Side-chain swaps in an antibody against phosphoribosylanthranilate isomerase

The target is phosphoribosylanthranilate isomerase from Acinetobacter baumannii, or a portion of it: VAAGADAIGFVFFPPSPRHVTVEQAQELAQVIPPYVQMVGLFVNASATEIQDVLDCVPLDVLQLHGDETPEQCQEIARHCKRRWYK

The starting binder is an antibody Fv: VH: QVQLVQSGGGVVQPRRSLRLSCAASGFTFKLHIMHWVRQAPGKGLEWVAVIKPKGGKKYYADSVKGRFTVSRDNSKNTLYLQMNSLRAEDTSVYYCARRVFLPSSSGYSTFALDTWGQGTLVTVSS VL: QPVLTQPPSASGSPGQRVTISCSGSSSIFGNYYVNWYQQLPGTAPKLLIYSNNNRPSGVPDRFSGSKSGTSASLAISGLQSEDEAVYYCAASGSSSGGGVVFGGGTKLTVL

Backbone model:
Amino acid sequence: VAAGADAIGFVFFPPSPRHVTVEQAQELAQVIPPYVQMVGLFVNASATEIQDVLDCVPLDVLQLHGDETPEQCQEIARHCKRRWYK
Amino acid sequence: QVQLVQSGGGVVQPRRSLRLSCAASGFTFKLHIMHWVRQAPGKGLEWVAVIKPKGGKKYYADSVKGRFTVSRDNSKNTLYLQMNSLRAEDTSVYYCARRVFLPSSSGYSTFALDTWGQGTLVTVSS
Amino acid sequence: QPVLTQPPSASGSPGQRVTISCSGSSSIFGNYYVNWYQQLPGTAPKLLIYSNNNRPSGVPDRFSGSKSGTSASLAISGLQSEDEAVYYCAASGSSSGGGVVFGGGTKLTVL
Repeated sequence: VAAGADAIGFVFFPPSPRHVTVEQAQELAQVIPPYVQMVGLFVNASATEIQDVLDCVPLDVLQLHGDETPEQCQEIARHCKRRWYK
Repeated sequence: QVQLVQSGGGVVQPRRSLRLSCAASGFTFKLHIMHWVRQAPGKGLEWVAVIKPKGGKKYYADSVKGRFTVSRDNSKNTLYLQMNSLRAEDTSVYYCARRVFLPSSSGYSTFALDTWGQGTLVTVSS
Repeated sequence: QPVLTQPPSASGSPGQRVTISCSGSSSIFGNYYVNWYQQLPGTAPKLLIYSNNNRPSGVPDRFSGSKSGTSASLAISGLQSEDEAVYYCAASGSSSGGGVVFGGGTKLTVL
């Protein structure tokens, strides 16, 4: 989990030492103030895999940190209805 | 297909107990927050209880706190409502419902109850 | 005790537009998103509108929602006989815990 003044990040990439499970993210989300954005970091995940997480965790923004092209990122964001960045 | 199938209702005398079941299929039940909502005959919807995916955190409406217990068995994909010390005012159709998180126009996620069971009637009558 | 207020009933003729209101206190409603549920006679509620103004897949575009300050509205254009139902507003926030606050419901009659 990465923290910032107005955003907190959750890493959904199992090889990362900072990886959180969906269940861990749900626990942490309960104590996050409503004015703080929740960012989910994914690496080369499909739109469907990301949507499964989104159904269960209140992520506001996607960080697409893999080899995704800008076109792939836009398609993922359109499917999931979330803003994104690299 | 996401589905919630309920069972366990019936007619019961005041101060007795009854357990409702809600069997889930078509989604990863163990990851979802689940709710119970009831509706007295001819009346509106009243939220009853919510249970976190692992079952450790539970919250109740004041009207049922101390008498009702929500629980889940994630190995059986089943949600339960144990209703003790039943009163006439507990007479209702009881619905189980799944919470999902959804986007909003403000850019923050919110939640809704996107899938509901068919409802189970509980009648508390002498 | 939280209160979302809806008119108990509404009516319209086929083809007309009907609006159903939902109001609450500014401290509750101003910080919450509104969902709308449709309950057809003898059936379970169905999610109709989420996050103030979004339609789930399968909901016709003649249903729309809006929210401004302490008030939310469900609008139904091109009213059809199958729209006869009870409509509930409900408040949800960004919190992952807690319950749902429902309005009292509005029974819509199609004349």

Residues are numbered sequentially along each chain, not by an antibody convention. All structures and binding outcomes here come from computation, and none has been measured.

The target site offers acidic side chains at E23, E27, D55 and D60, nonpolar surface at V22, P34, Y35 and C56 to P58, and a basic stretch at K81 and R82. At the start, heavy-chain L31 and H32 in CDR-H1 cover target V22, E23 and C56, while CDR-H2 lysines reach target E23, E27 and Q30. In CDR-H3, heavy-chain F101 lies along target D55 to P58, and heavy-chain P103 meets the basic stretch. Each design is made from the running best and compared with it.

What does heavy-chain L31->K do, next to target E23? Prediction: the swap is computed to be unfavorable. Leucine rests against target V22 and E23, its backbone hydrogen-bonded to target Q26, whereas the lysine design cannot be placed reliably. Despite the nearby acid, a flexible, charged chain may be a poor substitute for that packing.

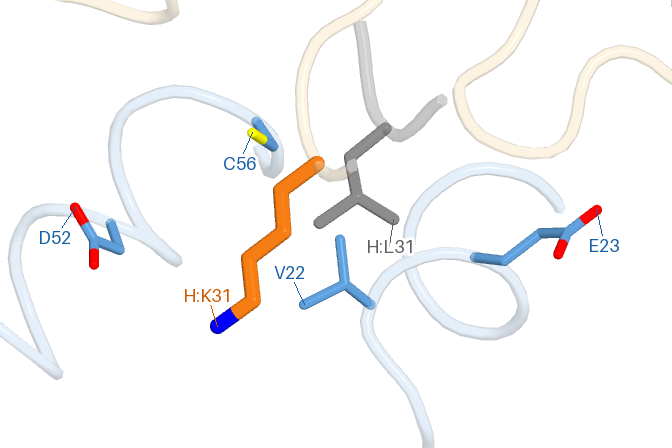
Heavy-chain L31->K, with the old side chain gray, the new one orange, and target V22, E23, D52 and C56 blue. Throughout, dashed lines are the polar contacts of just the one model drawn; the text counts only contacts that most of the models share.

What about heavy-chain F101->W and S104->K, both in CDR-H3? Prediction: modelled affinity increases, and this becomes the running best. Tryptophan keeps the backbone hydrogen bond to target D55 and adds bonds to target C56 and R82. Where serine had no lasting contact, lysine touches target P34, bonds to the target V36 backbone and forms a salt bridge with target D60.

The binder also shifts, pairing heavy-chain R98 with target D55 while giving up some packing by heavy-chain K54 and S109. A larger ring that can donate a hydrogen bond and a charge matched to the target could both help, but they arrive together.

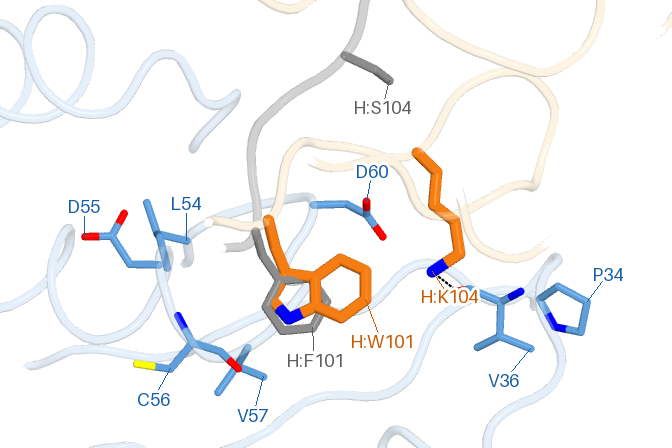
Heavy-chain F101->W and S104->K with target P34, V36, D55, C56 and D60.

How do two conservative swaps fare, heavy-chain L31->I and K104->R? Prediction: the design scores below the running best. Isoleucine reproduces leucine's contacts. Arginine keeps the salt bridge to target D60 and reaches target M38, but loses the packing on target P34 and D60. Heavy-chain W101 also lets go of target V57 and R82. The broader charged group may fit less well, though isoleucine could share the blame.

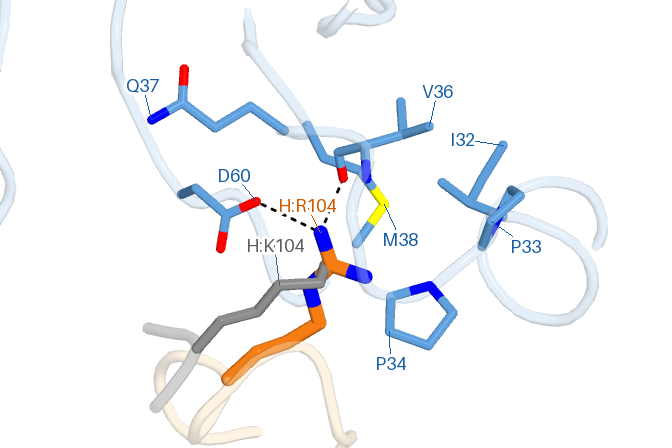
Heavy-chain K104->R with target P34, V36, M38 and D60.

What if CDR-H3 takes heavy-chain R98->V and P103->L? Prediction: computed affinity decreases sharply. The arginine paired with target D55 and the proline lay against target R82, and without them no dependable pose emerges. Losing a charge pair, loosening a loop that proline stiffens, or both could account for it.

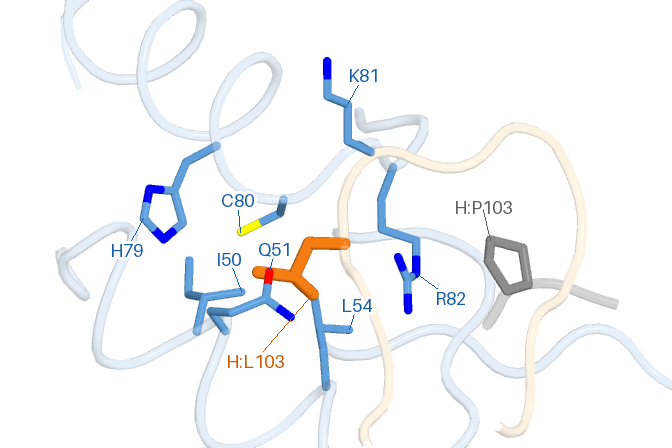
Heavy-chain P103->L, laid onto the earlier design's pose, with target L54, K81 and R82.

Does light-chain Y50->F, in the framework, make a difference? Prediction: the swap is expected to be neutral, and it is not kept. Either ring only grazes target K81, so the tyrosine hydroxyl appears to contribute little.

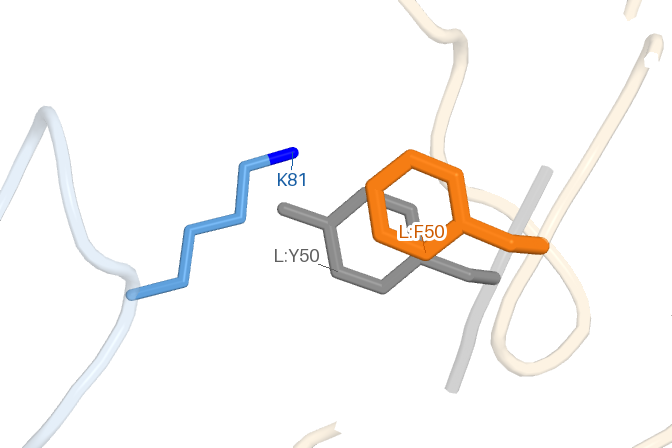
Light-chain Y50->F beside target K81.

What follows from heavy-chain R98->F with S109->P? Prediction: the pair is computed to be strongly unfavorable. Phenylalanine cannot replace arginine's salt bridge to target D55, and proline constrains the backbone where serine merely brushed target P58. The binder's placement becomes uncertain, so either explanation remains an inference.

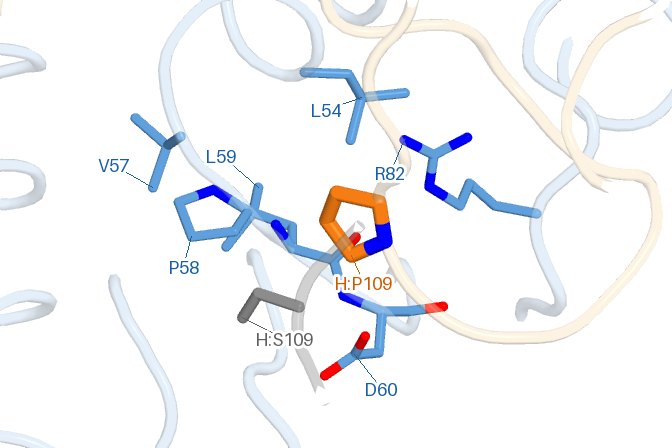
Heavy-chain S109->P, overlaid on the earlier design's pose, with target P58, L59 and D60.

And heavy-chain H32->S, together with a return to phenylalanine, W101->F? Prediction: this design scores far below the running best. Histidine covered target C56, and tryptophan bonded to that residue's backbone. Serine is much smaller, phenylalanine has no ring NH, and the design finds no convincing pose. Since the starting binder docks with phenylalanine, the histidine may matter, but its loss is not tested alone.

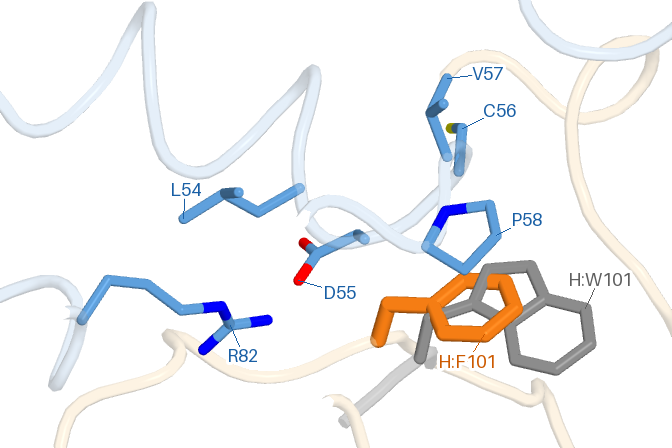
Heavy-chain W101->F, placed on the earlier design's pose, with target D55, C56, V57 and P58.

How does heavy-chain W101->K do alongside light-chain N54->Q in CDR-L2? Prediction: the combination is modelled as highly deleterious. The asparagine hardly reached target K81, whereas the tryptophan spread over target C56, V57 and P58. Removing that broad ring is the likelier cause, although there is no trustworthy structure of the new complex to check.

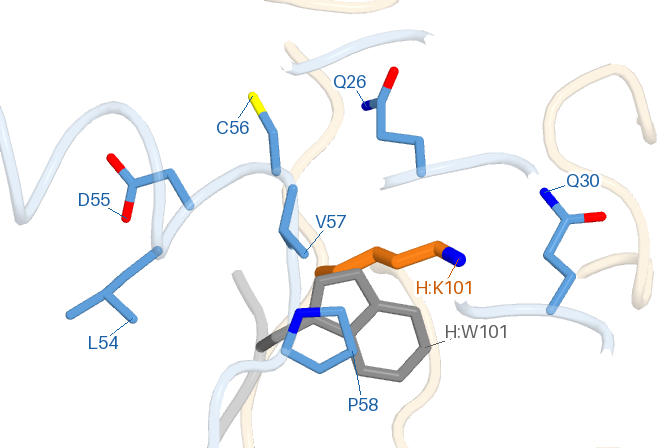
Heavy-chain W101->K with target D55, C56, V57 and P58.

What happens with heavy-chain G107->N and S109->R, further along CDR-H3? Prediction: the swaps are computed to be favorable, and both join the running best. Glycine and serine only skimmed the surface. Now asparagine rests on target Y35, while arginine lies against target P34 and P58 and hydrogen-bonds to the backbone of target A29 and I32.

Arginine plausibly suits this spot because its long stem can cover prolines while its tip reaches carbonyl oxygens. The gain belongs to the pair, and it comes despite the loss of backbone hydrogen bonds from heavy-chain W101 to target R82 and heavy-chain K104 to target D60.

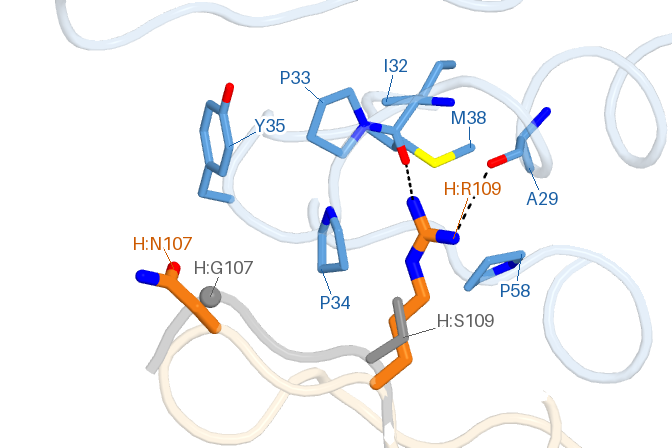
Heavy-chain G107->N and S109->R with target A29, I32, P34, Y35 and P58.

What do two serines do, heavy-chain K104->S and R109->S? Prediction: expected affinity decreases steeply. The first serine makes no steady contact where lysine held target D60 and the backbone of target P34 and V36. The second gives up the bonds to target A29 and I32 and scarcely meets target P58. Both seem too short for these jobs.

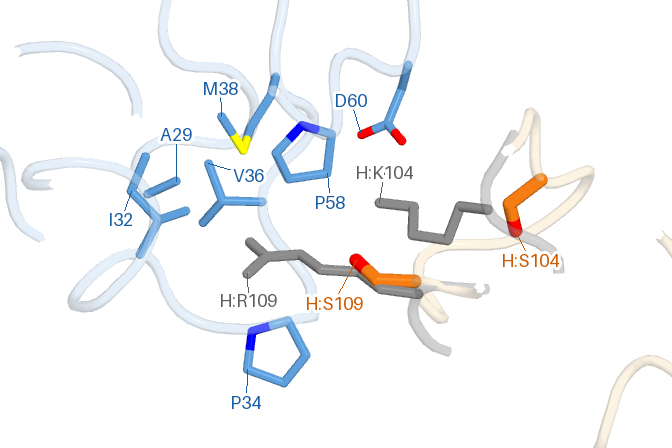
Heavy-chain K104->S and R109->S with target A29, I32, P34, V36, P58 and D60.

Where do light-chain Y50->M and N54->H leave things? Prediction: the design scores about level with the running best, which stands. By now both original residues lean on target K81. Histidine keeps that contact and methionine drops it, suggesting that this part of the interface is permissive.

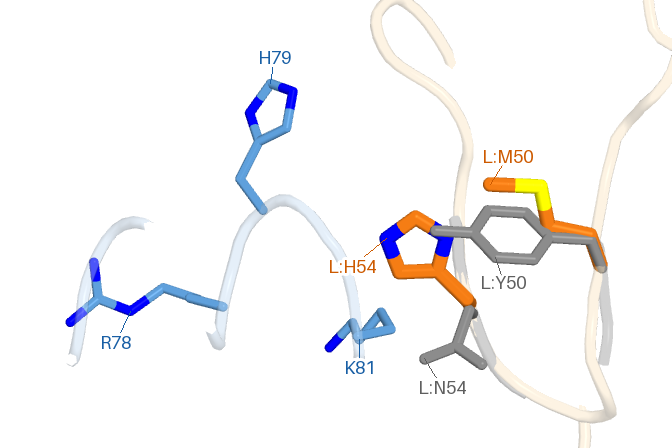
Light-chain Y50->M and N54->H with target R78, H79 and K81.

What about heavy-chain K104->S by itself? Prediction: it is computed to be very unfavorable. Even with heavy-chain R109 present, the binder has no well-defined position. This isolates the lysine as important in the running best, probably because its amine can pair with target D60 while bonding to the neighboring target backbone.

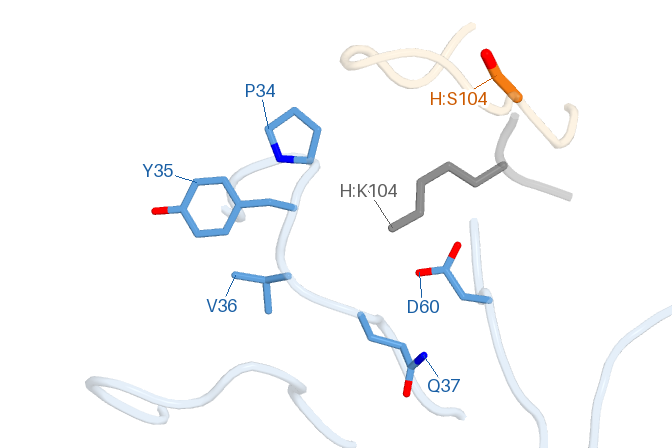
Heavy-chain K104->S with target P34, V36 and D60.

How does the design respond to heavy-chain K104->Y and N107->Q? Prediction: it scores far below the running best. Tyrosine can hydrogen-bond but has no positive charge for target D60, and glutamine lengthens the side chain that sat on target Y35. No reliable pose results. Losing lysine could be explanation enough, leaving glutamine's effect unknown.

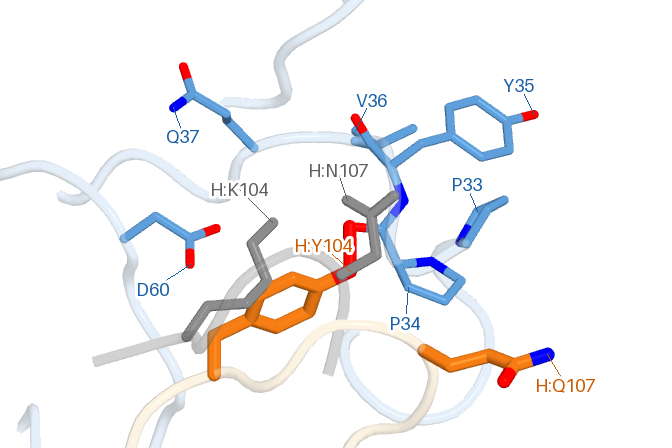
Heavy-chain K104->Y and N107->Q with target P34, Y35, V36 and D60.

And heavy-chain K104->W alone? Prediction: the swap is expected to be severely deleterious. Tryptophan cannot make the salt bridge to target D60, and the complex is again poorly defined. With small and large replacements both faring badly, the position seems to need charge and reach more than bulk.

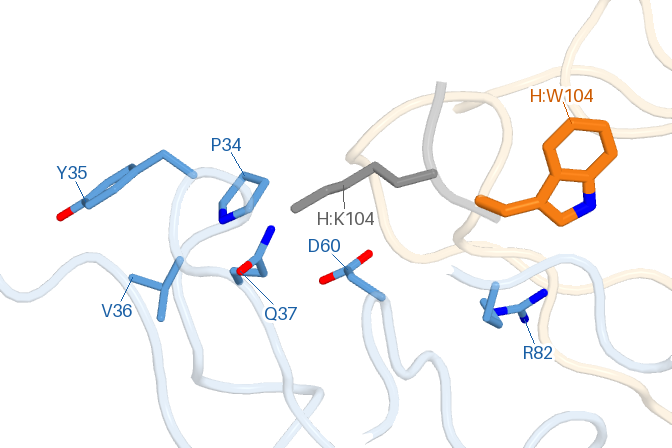
Heavy-chain K104->W with target P34, V36, D60 and R82.

What comes of heavy-chain R99->K with N107->W? Prediction: modelled affinity decreases greatly. Lysine, like arginine, just brushes target D55, and tryptophan, like asparagine, sits on target Y35. Heavy-chain R109 loses its bond to the target A29 backbone, but the contacts do little to explain so large a drop.

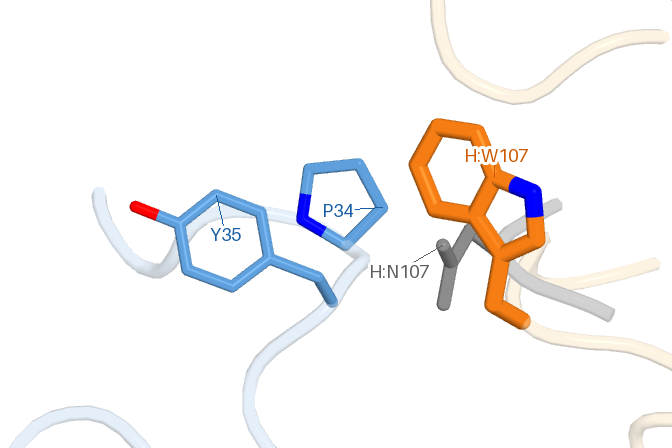
Heavy-chain N107->W with target P34 and Y35.

What if heavy-chain K54->R, in CDR-H2, accompanies light-chain N54->Q? Prediction: the pair is computed to be neutral and is not carried forward. Arginine preserves lysine's salt bridge to target E27 and adds a hydrogen bond to target Q26, while glutamine stays against target K81. Heavy-chain K30 also pairs with target E23. Extra contacts, then, need not raise predicted affinity.

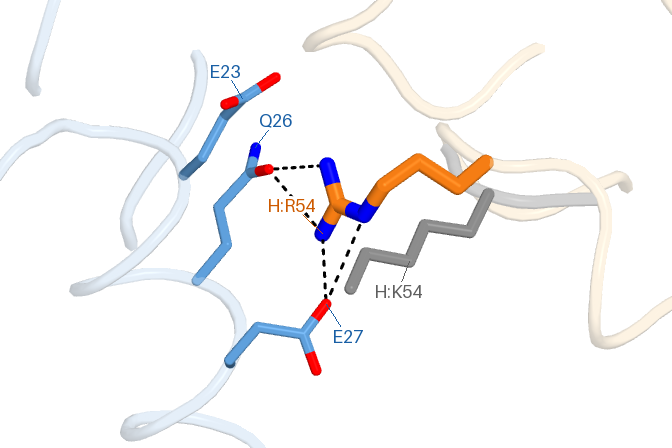
Heavy-chain K54->R with target E23, Q26 and E27.

How does a ring fare in CDR-H1, with heavy-chain L31->F? Prediction: computed affinity is essentially unchanged, so leucine stays. Phenylalanine covers the same target V22, E23 and C56 and keeps the backbone bond to target Q26. The salt bridge from heavy-chain K30 to target E23 appears here too. There seems to be room for a ring, but no reward for size alone.

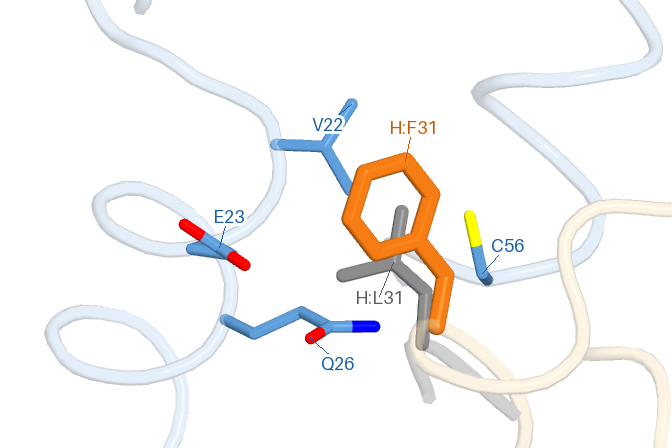
Heavy-chain L31->F with target V22, E23, Q26 and C56.

What does heavy-chain L31->H do in the same place? Prediction: the swap is modelled as beneficial and enters the running best. Histidine retains leucine's contacts and adds a hydrogen bond to target E23. Heavy-chain K30 pairs with that glutamate as well, but it also did so in the neutral phenylalanine design. The likelier source of the gain is therefore a ring that both packs and hydrogen-bonds.

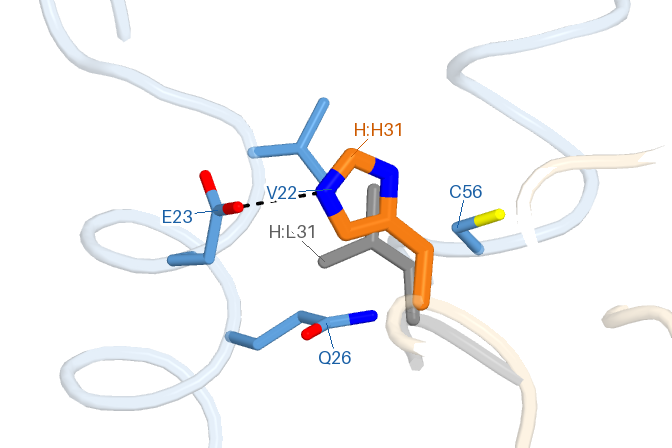
Heavy-chain L31->H with target V22, E23, Q26 and C56.

The best design overall carries heavy-chain L31->H, F101->W, S104->K, G107->N and S109->R, with the light chain unchanged. It scores far above the start, and its interface is predicted with confidence.

Its sequence is: VH: QVQLVQSGGGVVQPRRSLRLSCAASGFTFKHHIMHWVRQAPGKGLEWVAVIKPKGGKKYYADSVKGRFTVSRDNSKNTLYLQMNSLRAEDTSVYYCARRVWLPKSSNYRTFALDTWGQGTLVTVSS VL: QPVLTQPPSASGSPGQRVTISCSGSSSIFGNYYVNWYQQLPGTAPKLLIYSNNNRPSGVPDRFSGSKSGTSASLAISGLQSEDEAVYYCAASGSSSGGGVVFGGGTKLTVL

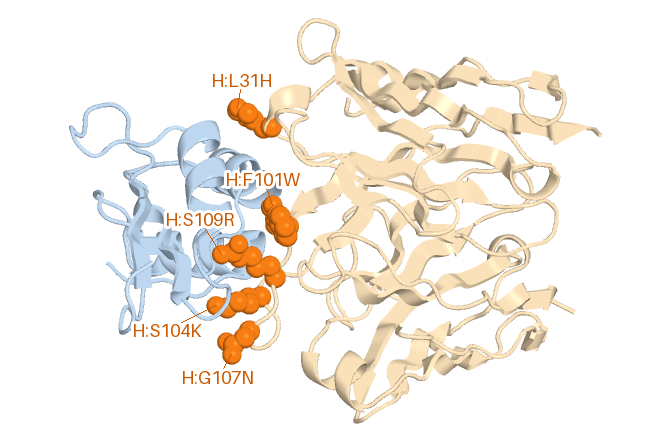
The whole final complex, with the target pale blue, the binder pale orange, and side chains that differ from the start as orange spheres.

So what does this target want from a binder? The predictions favor a heavy-chain interface that combines packing with hydrogen bonds to the target's acids and exposed backbone. The clearest preferences are lysine at heavy-chain 104, paired with target D60, and histidine at heavy-chain 31, covering target V22 and C56 while bonding to target E23. Paired swaps also support tryptophan at heavy-chain 101 along target D55 to P58, asparagine at heavy-chain 107 on target Y35, and arginine at heavy-chain 109 reaching the backbone of target A29 and I32. Either lysine or arginine serves at heavy-chain 54 opposite target E27, and the light-chain swaps near target K81 offer no computed gain.

The predictions argue against lysine at heavy-chain 31 and against serine or aromatic residues at heavy-chain 104. With less certainty, because the swaps came in pairs, they also discourage replacing heavy-chain H32, R98, R99, W101 or P103, enlarging heavy-chain N107, or putting serine or proline at heavy-chain 109.